# A helical minibinder against a TnsA-like endonuclease

The starting design was a 65-residue, three-helix minibinder set against the TnsA-like heteromeric transposase endonuclease subunit of Nonomuraea glycinis, or possibly one domain of it.

Target: MEFARRWLNYTTRLDVPWTVYDNERFTTLRRPDLTVHRFDMAGHFLDPPGRDFYAEVKKYEKQSDLKKQYEEFLVNCYAVTCHMLDTQLDKNTQFFWISWSPHSATRWQELASPTELSTACYAHPHILGGAKLTGERMNLVASRLWLLILSDKHSELMMRPEYFMHVKAQAIKDAS

Starting binder: GEELEKLVEELWEAMKEFIKVAENGDDPEKFEKLSKKVAKLLIKIMKEGDYDFDEAFLAAFRIYA

Binder helix 1 lay along the target from K153 to V167, and helix 2 followed target H166 to A175. Helix 3 covered a largely hydrophobic surface around target W7, T12 and F164, and the tail ran beside the target's W146–I149 strand. All structures and binding outcomes here were computed, not measured. Each variant was compared with its parent, the best design at that point.

## Helix 3 and the flanking helices

The first variant combined D54V and A60L. D54 formed a salt bridge with target K168 but sat near the like-charged target D47, while A60 had no steady contact. Predicted binding increased, and this became the parent. V54 packed against target F45 and D47, L60 reached target L157, and binder D52 and E55 paired with target R51. Relieving repulsion and burying more hydrocarbon probably outweighed the lost salt bridge.

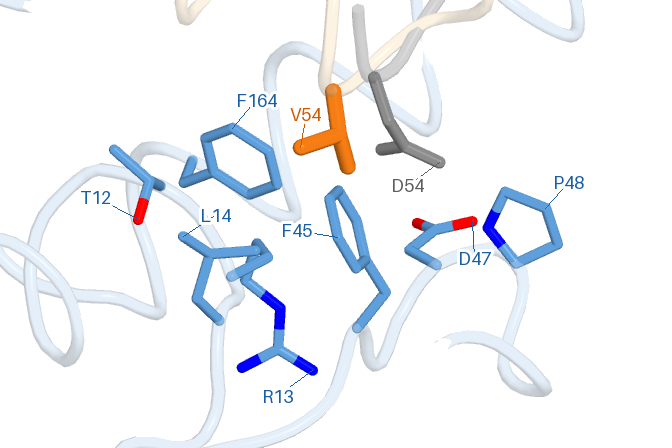
D54V near target F45 and D47, with the old side chain gray, the new one orange and target residues blue. Here and below, any dashes link polar atoms that lie close in one sampled model; the text follows the consensus of the predictions, so the two can differ.

In helix 2, S35I and V38I replaced a serine that grazed target H166, V167 and Q170 and a valine resting on V167. The pair underperformed the parent in the model. I35 engaged all three residues and I38 kept its partner, but helix 1 lost contacts with target Y163 and V167, perhaps displaced by the added bulk.

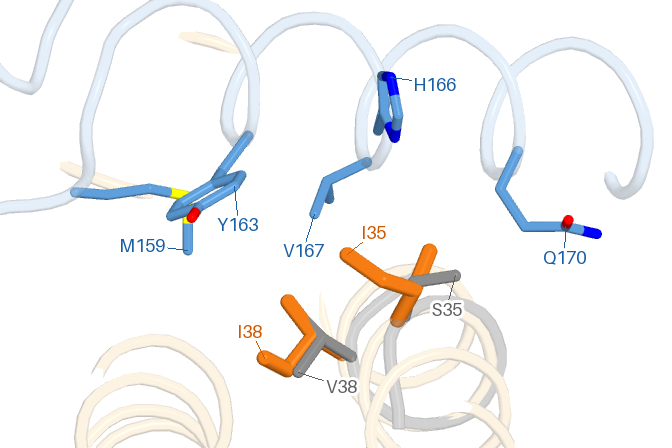
S35I and V38I beside target H166, V167 and Q170.

Next came I19M, K40E and L60I. I19 lay against target L157 and M159, K40 brushed target D174, and L60 touched target L157 while its backbone bonded to target H154. Predicted affinity fell sharply. M19 added target M158, but E40 put a negative charge beside D174, I60 lacked the hydrogen bond, and binder K16 lost its salt bridge to target E156. Any of these could have contributed.

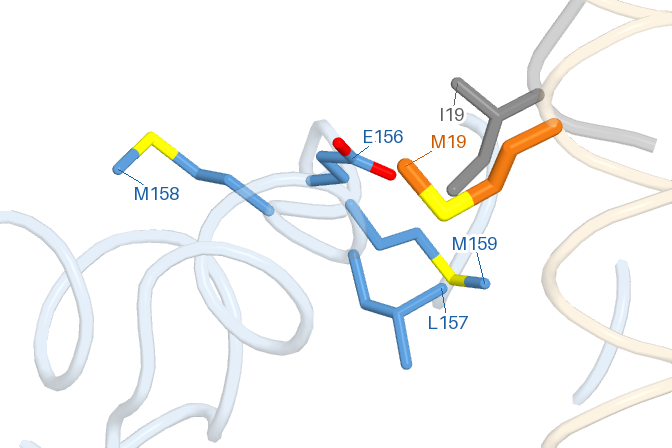
I19M beside target L157, M158 and M159.

E23D, F57L and F61A shortened three side chains. E23 skimmed target Y163, F57 contacted target T11, T12, M159 and F164, and F61 sat among target W7, L148, L150, H154 and L157. Binding was expected to increase greatly, and all three were carried forward. D23 hydrogen-bonded to Y163, L57 retained T12 and F164, and A61 retained W7, L148 and a backbone bond to target I149. Binder V54, L58 and L60 gained target L14, F96 and W7, respectively, suggesting that helix 3 seated better without the two rings.

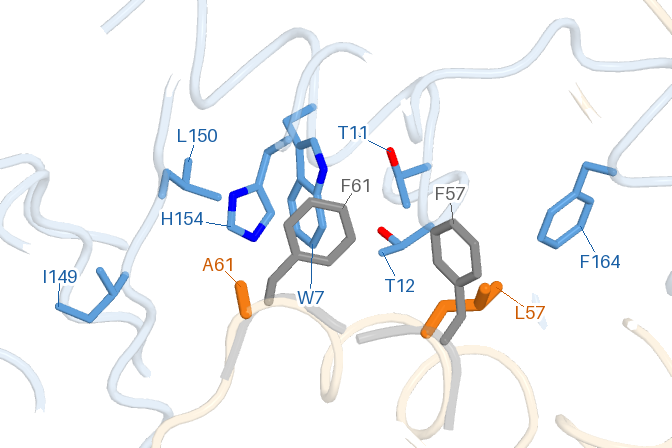
F61A and F57L near target W7, T12, I149 and F164.

## The tail and the edges of the interface

R62I and I63N altered the tail, where R62 lay on target W146 and I63 on target A105, L147 and I149. This variant was predicted to trail the parent. I62 kept W146 and added target Q109, while N63 touched target W108 and I149. These contacts did not clearly explain the decline.

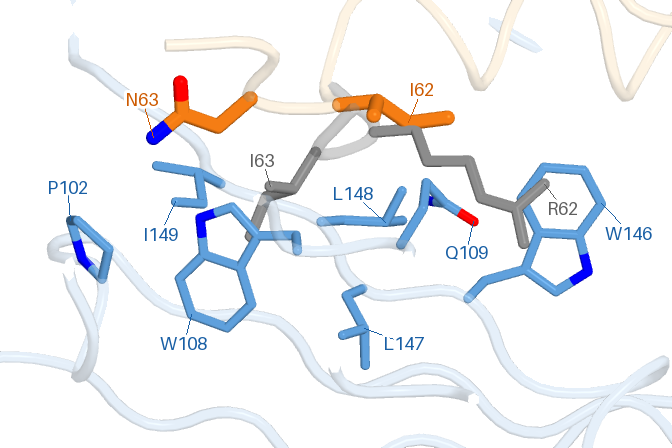
R62I and I63N near target W108, Q109, W146 and I149.

A22L, F31M and S35T came together. A22 met target Y163 through packing and a backbone hydrogen bond, F31 leaned on target H166, and S35 made only glancing contacts. Modelled affinity dropped steeply. T35 packed against target H166 and V167, but M31 had no steady partner. Binder positions 22, 23 and 32 lost hydrogen bonds to Y163 or H166, possibly because leucine crowded this edge.

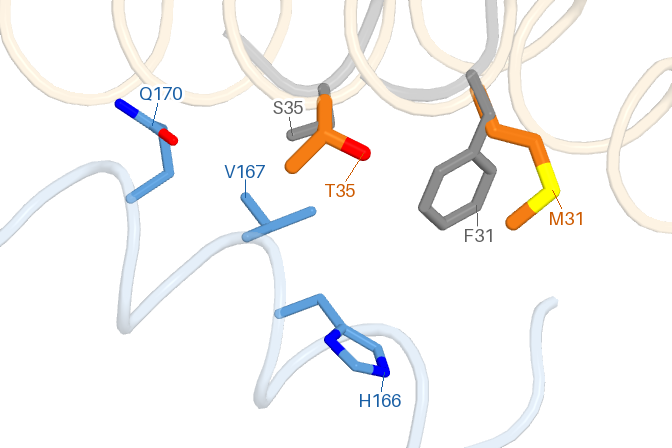
S35T and F31M beside target H166, V167 and Q170.

A61F, R62I and I63Y changed the alanine against target W7 and L148, the arginine on target W146 and the isoleucine beside target L147 and I149. Expected binding decreased. F61 reached more of the target and I62 added target Q109, but Y63 hardly engaged. Binder L58 and L60 lost target F96 and W7, consistent with a ring at 61 propping helix 3 away.

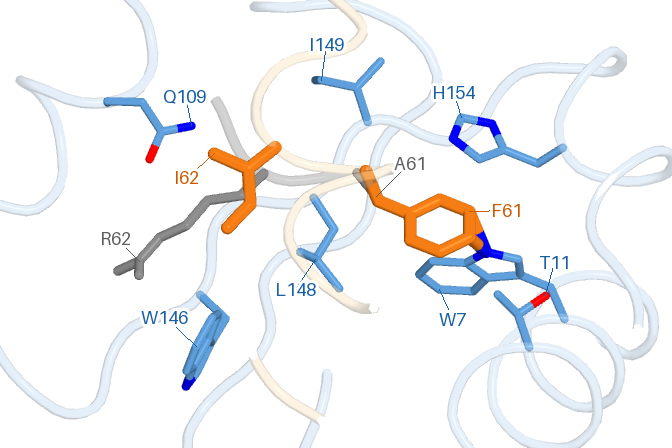
A61F and R62I near target W7, Q109, W146 and L148.

## The hydrophobic center

I19W, L58A and A61S replaced residues lying on target L157 and M159; T12, F96 and W146; and W7 and L148, respectively. The set fell far short of the parent in predicted binding. It could not be placed reliably, leaving its contacts unknown. Adding bulk on helix 1 while stripping hydrophobic surface from helix 3 may have spoiled the fit.

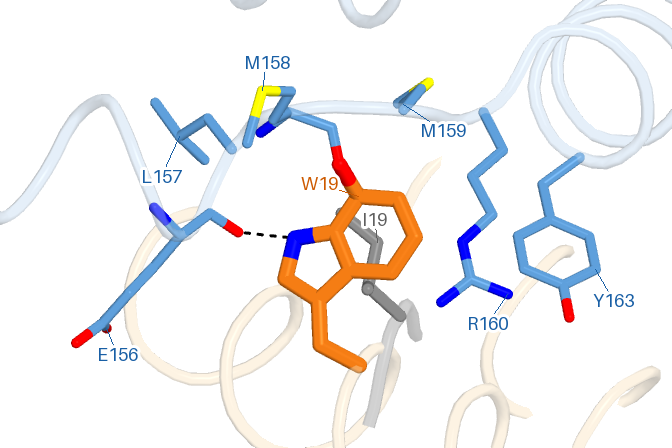
I19W near target L157, M159 and Y163.

Another variant joined W12S to I19W and L58F. I19 and L58 had the contacts just described, while W12 covered target K153, H154 and L157 and hydrogen-bonded to target E156. Computed affinity went far down. Again no dependable pose emerged, so lost tryptophan packing and crowding by the new rings were only plausible causes.

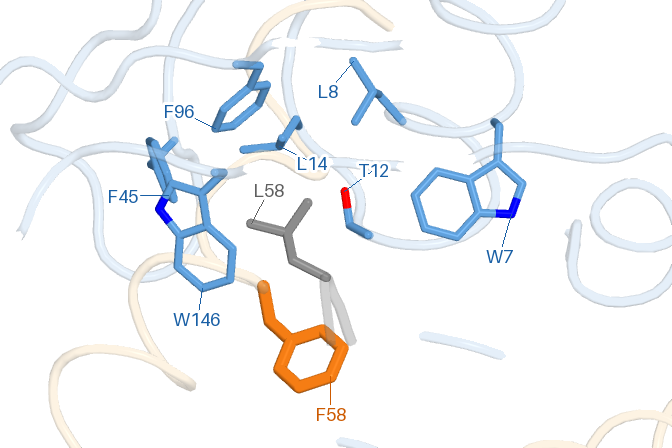
L58F near target T12, F96 and W146, with the variant laid onto the parent's pose.

## Helix 2 and the polar rim

F31A, E32Q, L42V and L60M followed. F31 and E32 both engaged target H166, L42 grazed target V167, and L60 bridged target W7 and L157. Binding was predicted to decrease greatly. The three new helix 2 residues made no steady contact, M60 lost W7, and binder W12 lost its bond to target E156. A new hydrogen bond from binder S35 to H166 apparently could not compensate.

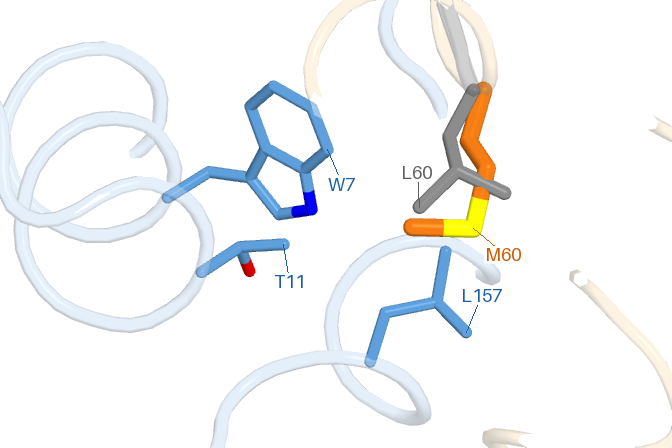
L60M beside target W7, T11 and L157.

A22D and D23I replaced two residues bonded to target Y163, and the accompanying Y51F changed a ring resting on target W146. In the model, these badly underperformed the parent. I23 packed against target E162 and Y163 but could offer no side-chain hydrogen bond, D22 scarcely reached Y163, and F51 left W146. Binder W12 and E32 also lost hydrogen bonds, suggesting a wider disturbance.

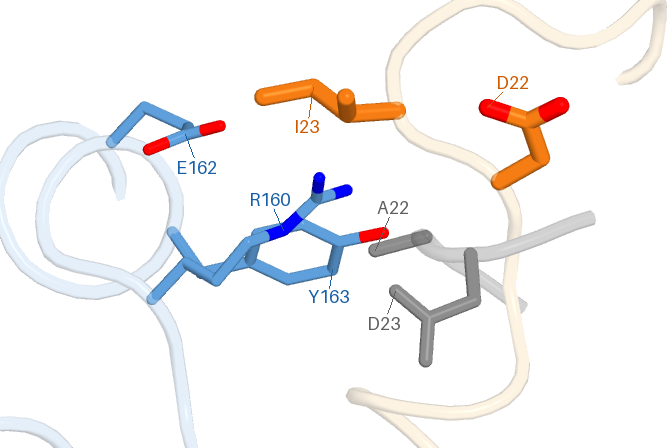
D23I and A22D near target E162 and Y163, with the parent laid onto the variant's pose.

V54L and E55Y altered a valine nestled against target L14, F45 and D47 and a glutamate that touched target W146 and paired with target R51. Predicted affinity declined sharply. L54 exchanged D47 for target T12, and Y55 kept only W146. Binder D52 also lost R51, and binder L58 lost target F96, so both charge pairing and helix seating probably suffered.

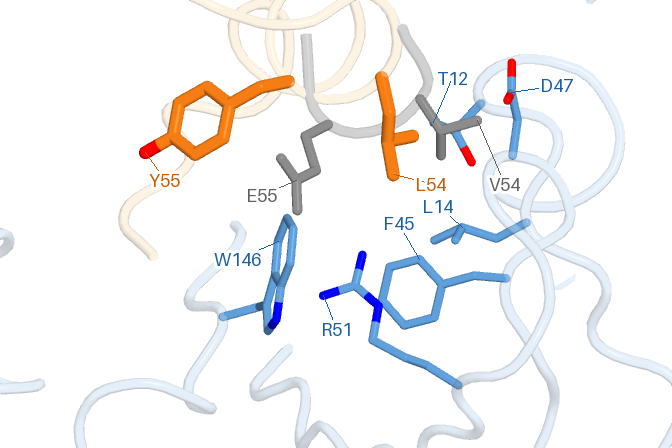
V54L and E55Y near target L14, F45, R51 and W146.

F31I, L42Y, L57R and R62H were tried together. F31 touched target H166, L42 skimmed target V167, L57 lay against target T12 and F164, and R62 against target W146. Expected binding decreased greatly. There was no trustworthy pose, although burying an arginine at the hydrophobic position 57 was one likely cost.

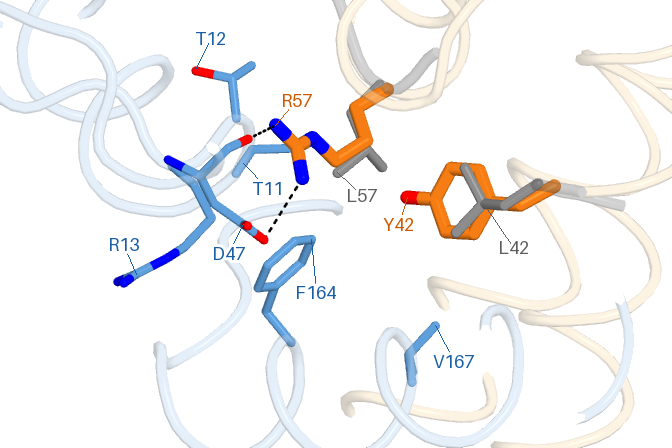
L57R and L42Y near target T12, F164 and V167.

## Around target W146 and H166

F53M, R62E, I63F and A65L changed the ring against target F164, K168 and A171, two tail residues along the target strand, and an alanine brushing target Q109. The modelled variant lagged far behind the parent. M53 kept F164 and met target D47, F63 moved to target W146 and L148, and E62 and L65 made only marginal contacts. Weaker anchoring at 53 and 62 may have contributed.

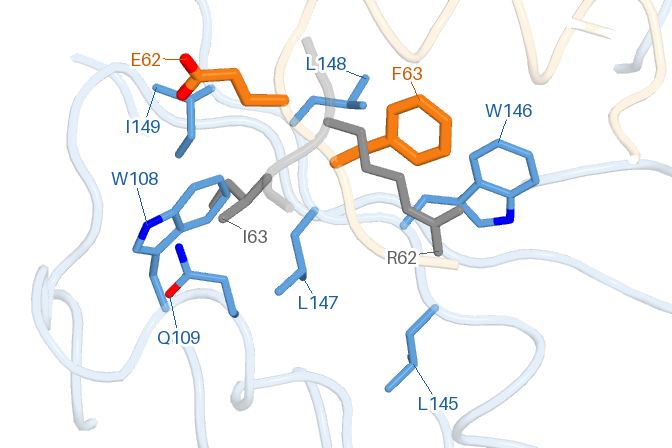
I63F and R62E near target W108, W146 and L148.

F31V, S35V, D52S and I63N came next. F31 rested on target H166, S35 lay loosely beside it, D52 paired with target R51, and I63 touched target A105, L147 and I149. Predicted affinity went up, making this the parent. V35 packed against target H166 and Q170, and binder I19 gained target Y163. V31 and S52 had little or no contact, and N63 kept only I149. Valine at 35 may have taken over from the ring at 31, though no substitution was isolated.

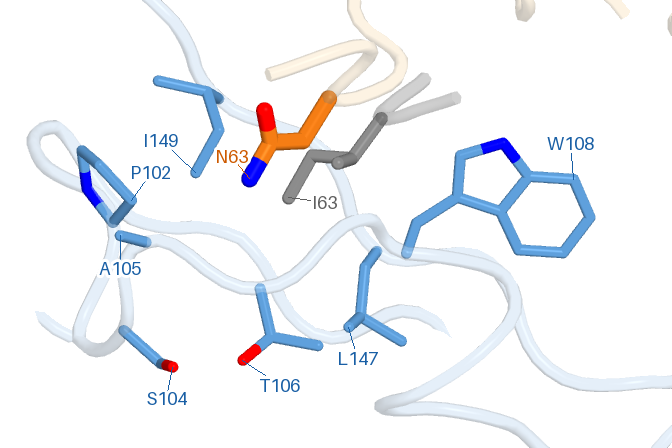
I63N near target A105, W108, L147 and I149.

K16Y and V35A replaced the lysine paired with target E156 and the valine against target H166 and Q170. Binding was expected to decrease steeply. Y16 still touched E156 but could not form a salt bridge, A35 no longer reached Q170, and binder I19 lost target Y163. Charge and packing may both have mattered.

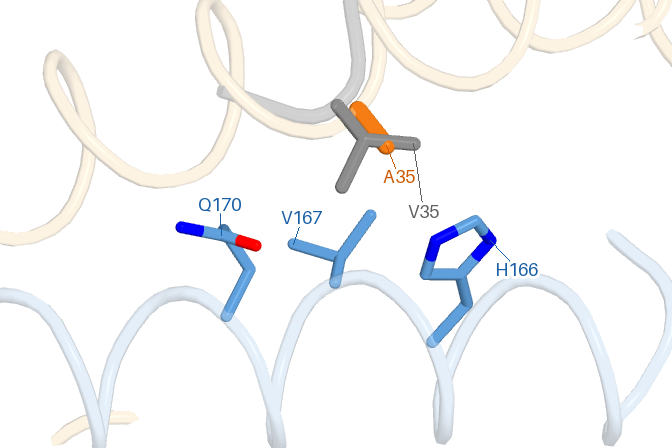
V35A beside target H166, V167 and Q170.

I19V and L58I altered residues contacting target L157, M159 and Y163, and target T12, F96 and W146, respectively. The pair was predicted to underperform the parent. I58 added target F45 and L148, whereas V19 only skimmed its neighbors. The shorter reach at 19 was a likely cost, as was a β-branched residue within helix 3.

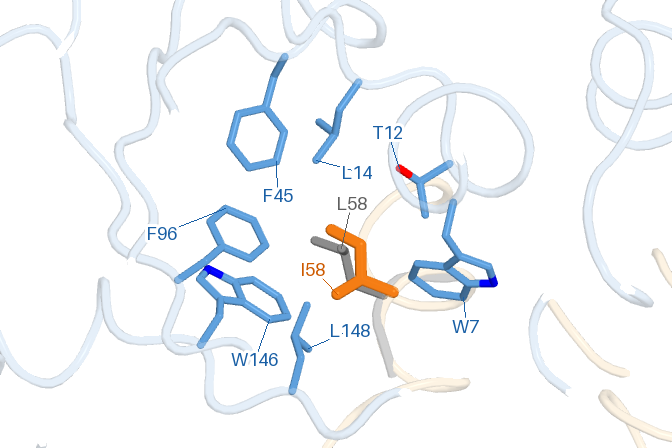
L58I among target T12, F45, F96, W146 and L148.

V38F and R62M replaced the valine on target V167 and an arginine that now lay against target W108 and W146 and bonded to the backbone of target L145. Computed affinity fell greatly. The binder could not be positioned with confidence. Phenylalanine may have been too large, and methionine lacks arginine's side-chain hydrogen-bond donors.

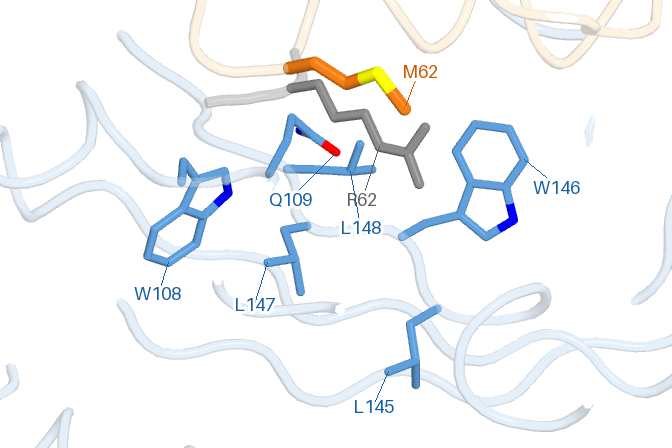
R62M near target W108, L145 and W146.

## The whole interface

The best design was the variant that introduced F31V, S35V, D52S and I63N, having inherited D54V, A60L, E23D, F57L and F61A. Its predicted binding was far better than the starting design's, and its interface was modelled with confidence.

Final binder: GEELEKLVEELWEAMKEFIKVADNGDDPEKVEKLVKKVAKLLIKIMKEGDYSFVEALLALARNYA

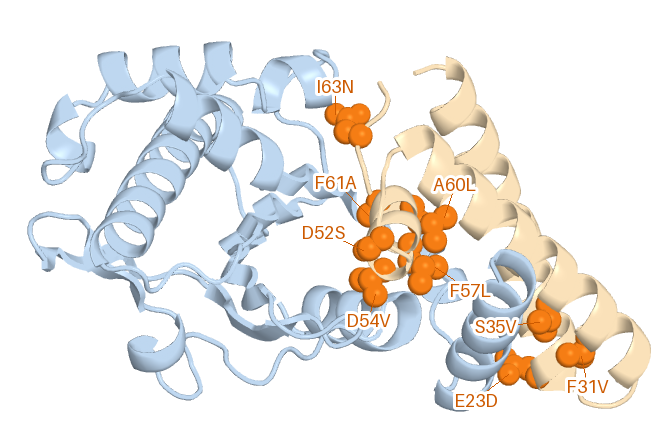
The final complex, with the target pale blue, the binder pale orange and side chains that differ from the start as orange spheres.

The predictions favored a compact aliphatic face on binder helix 3, with V54, L57, L58, L60 and a small A61 fitting among target W7, F45, F96, W146 and F164. Binder rings remained at W12, against target H154 and L157, and at F53, against target F164 and A171. Elsewhere they favored isoleucine at 19 for target L157 and M159, and valines at 35 and 38 along target H166 to Q170.

Around that core, the preferred polar pairs, binder first, were K16 with E156, D23 with Y163, E32 with H166 and E55 with R51, along with R62 beside the target strand. Because substitutions always came in groups, these individual preferences remain inferences. The predictions argued against breaking those pairs, placing acids beside target D47 or D174, and adding bulk at binder positions 19, 22, 38 or 61, even where a larger side chain touched more of the target.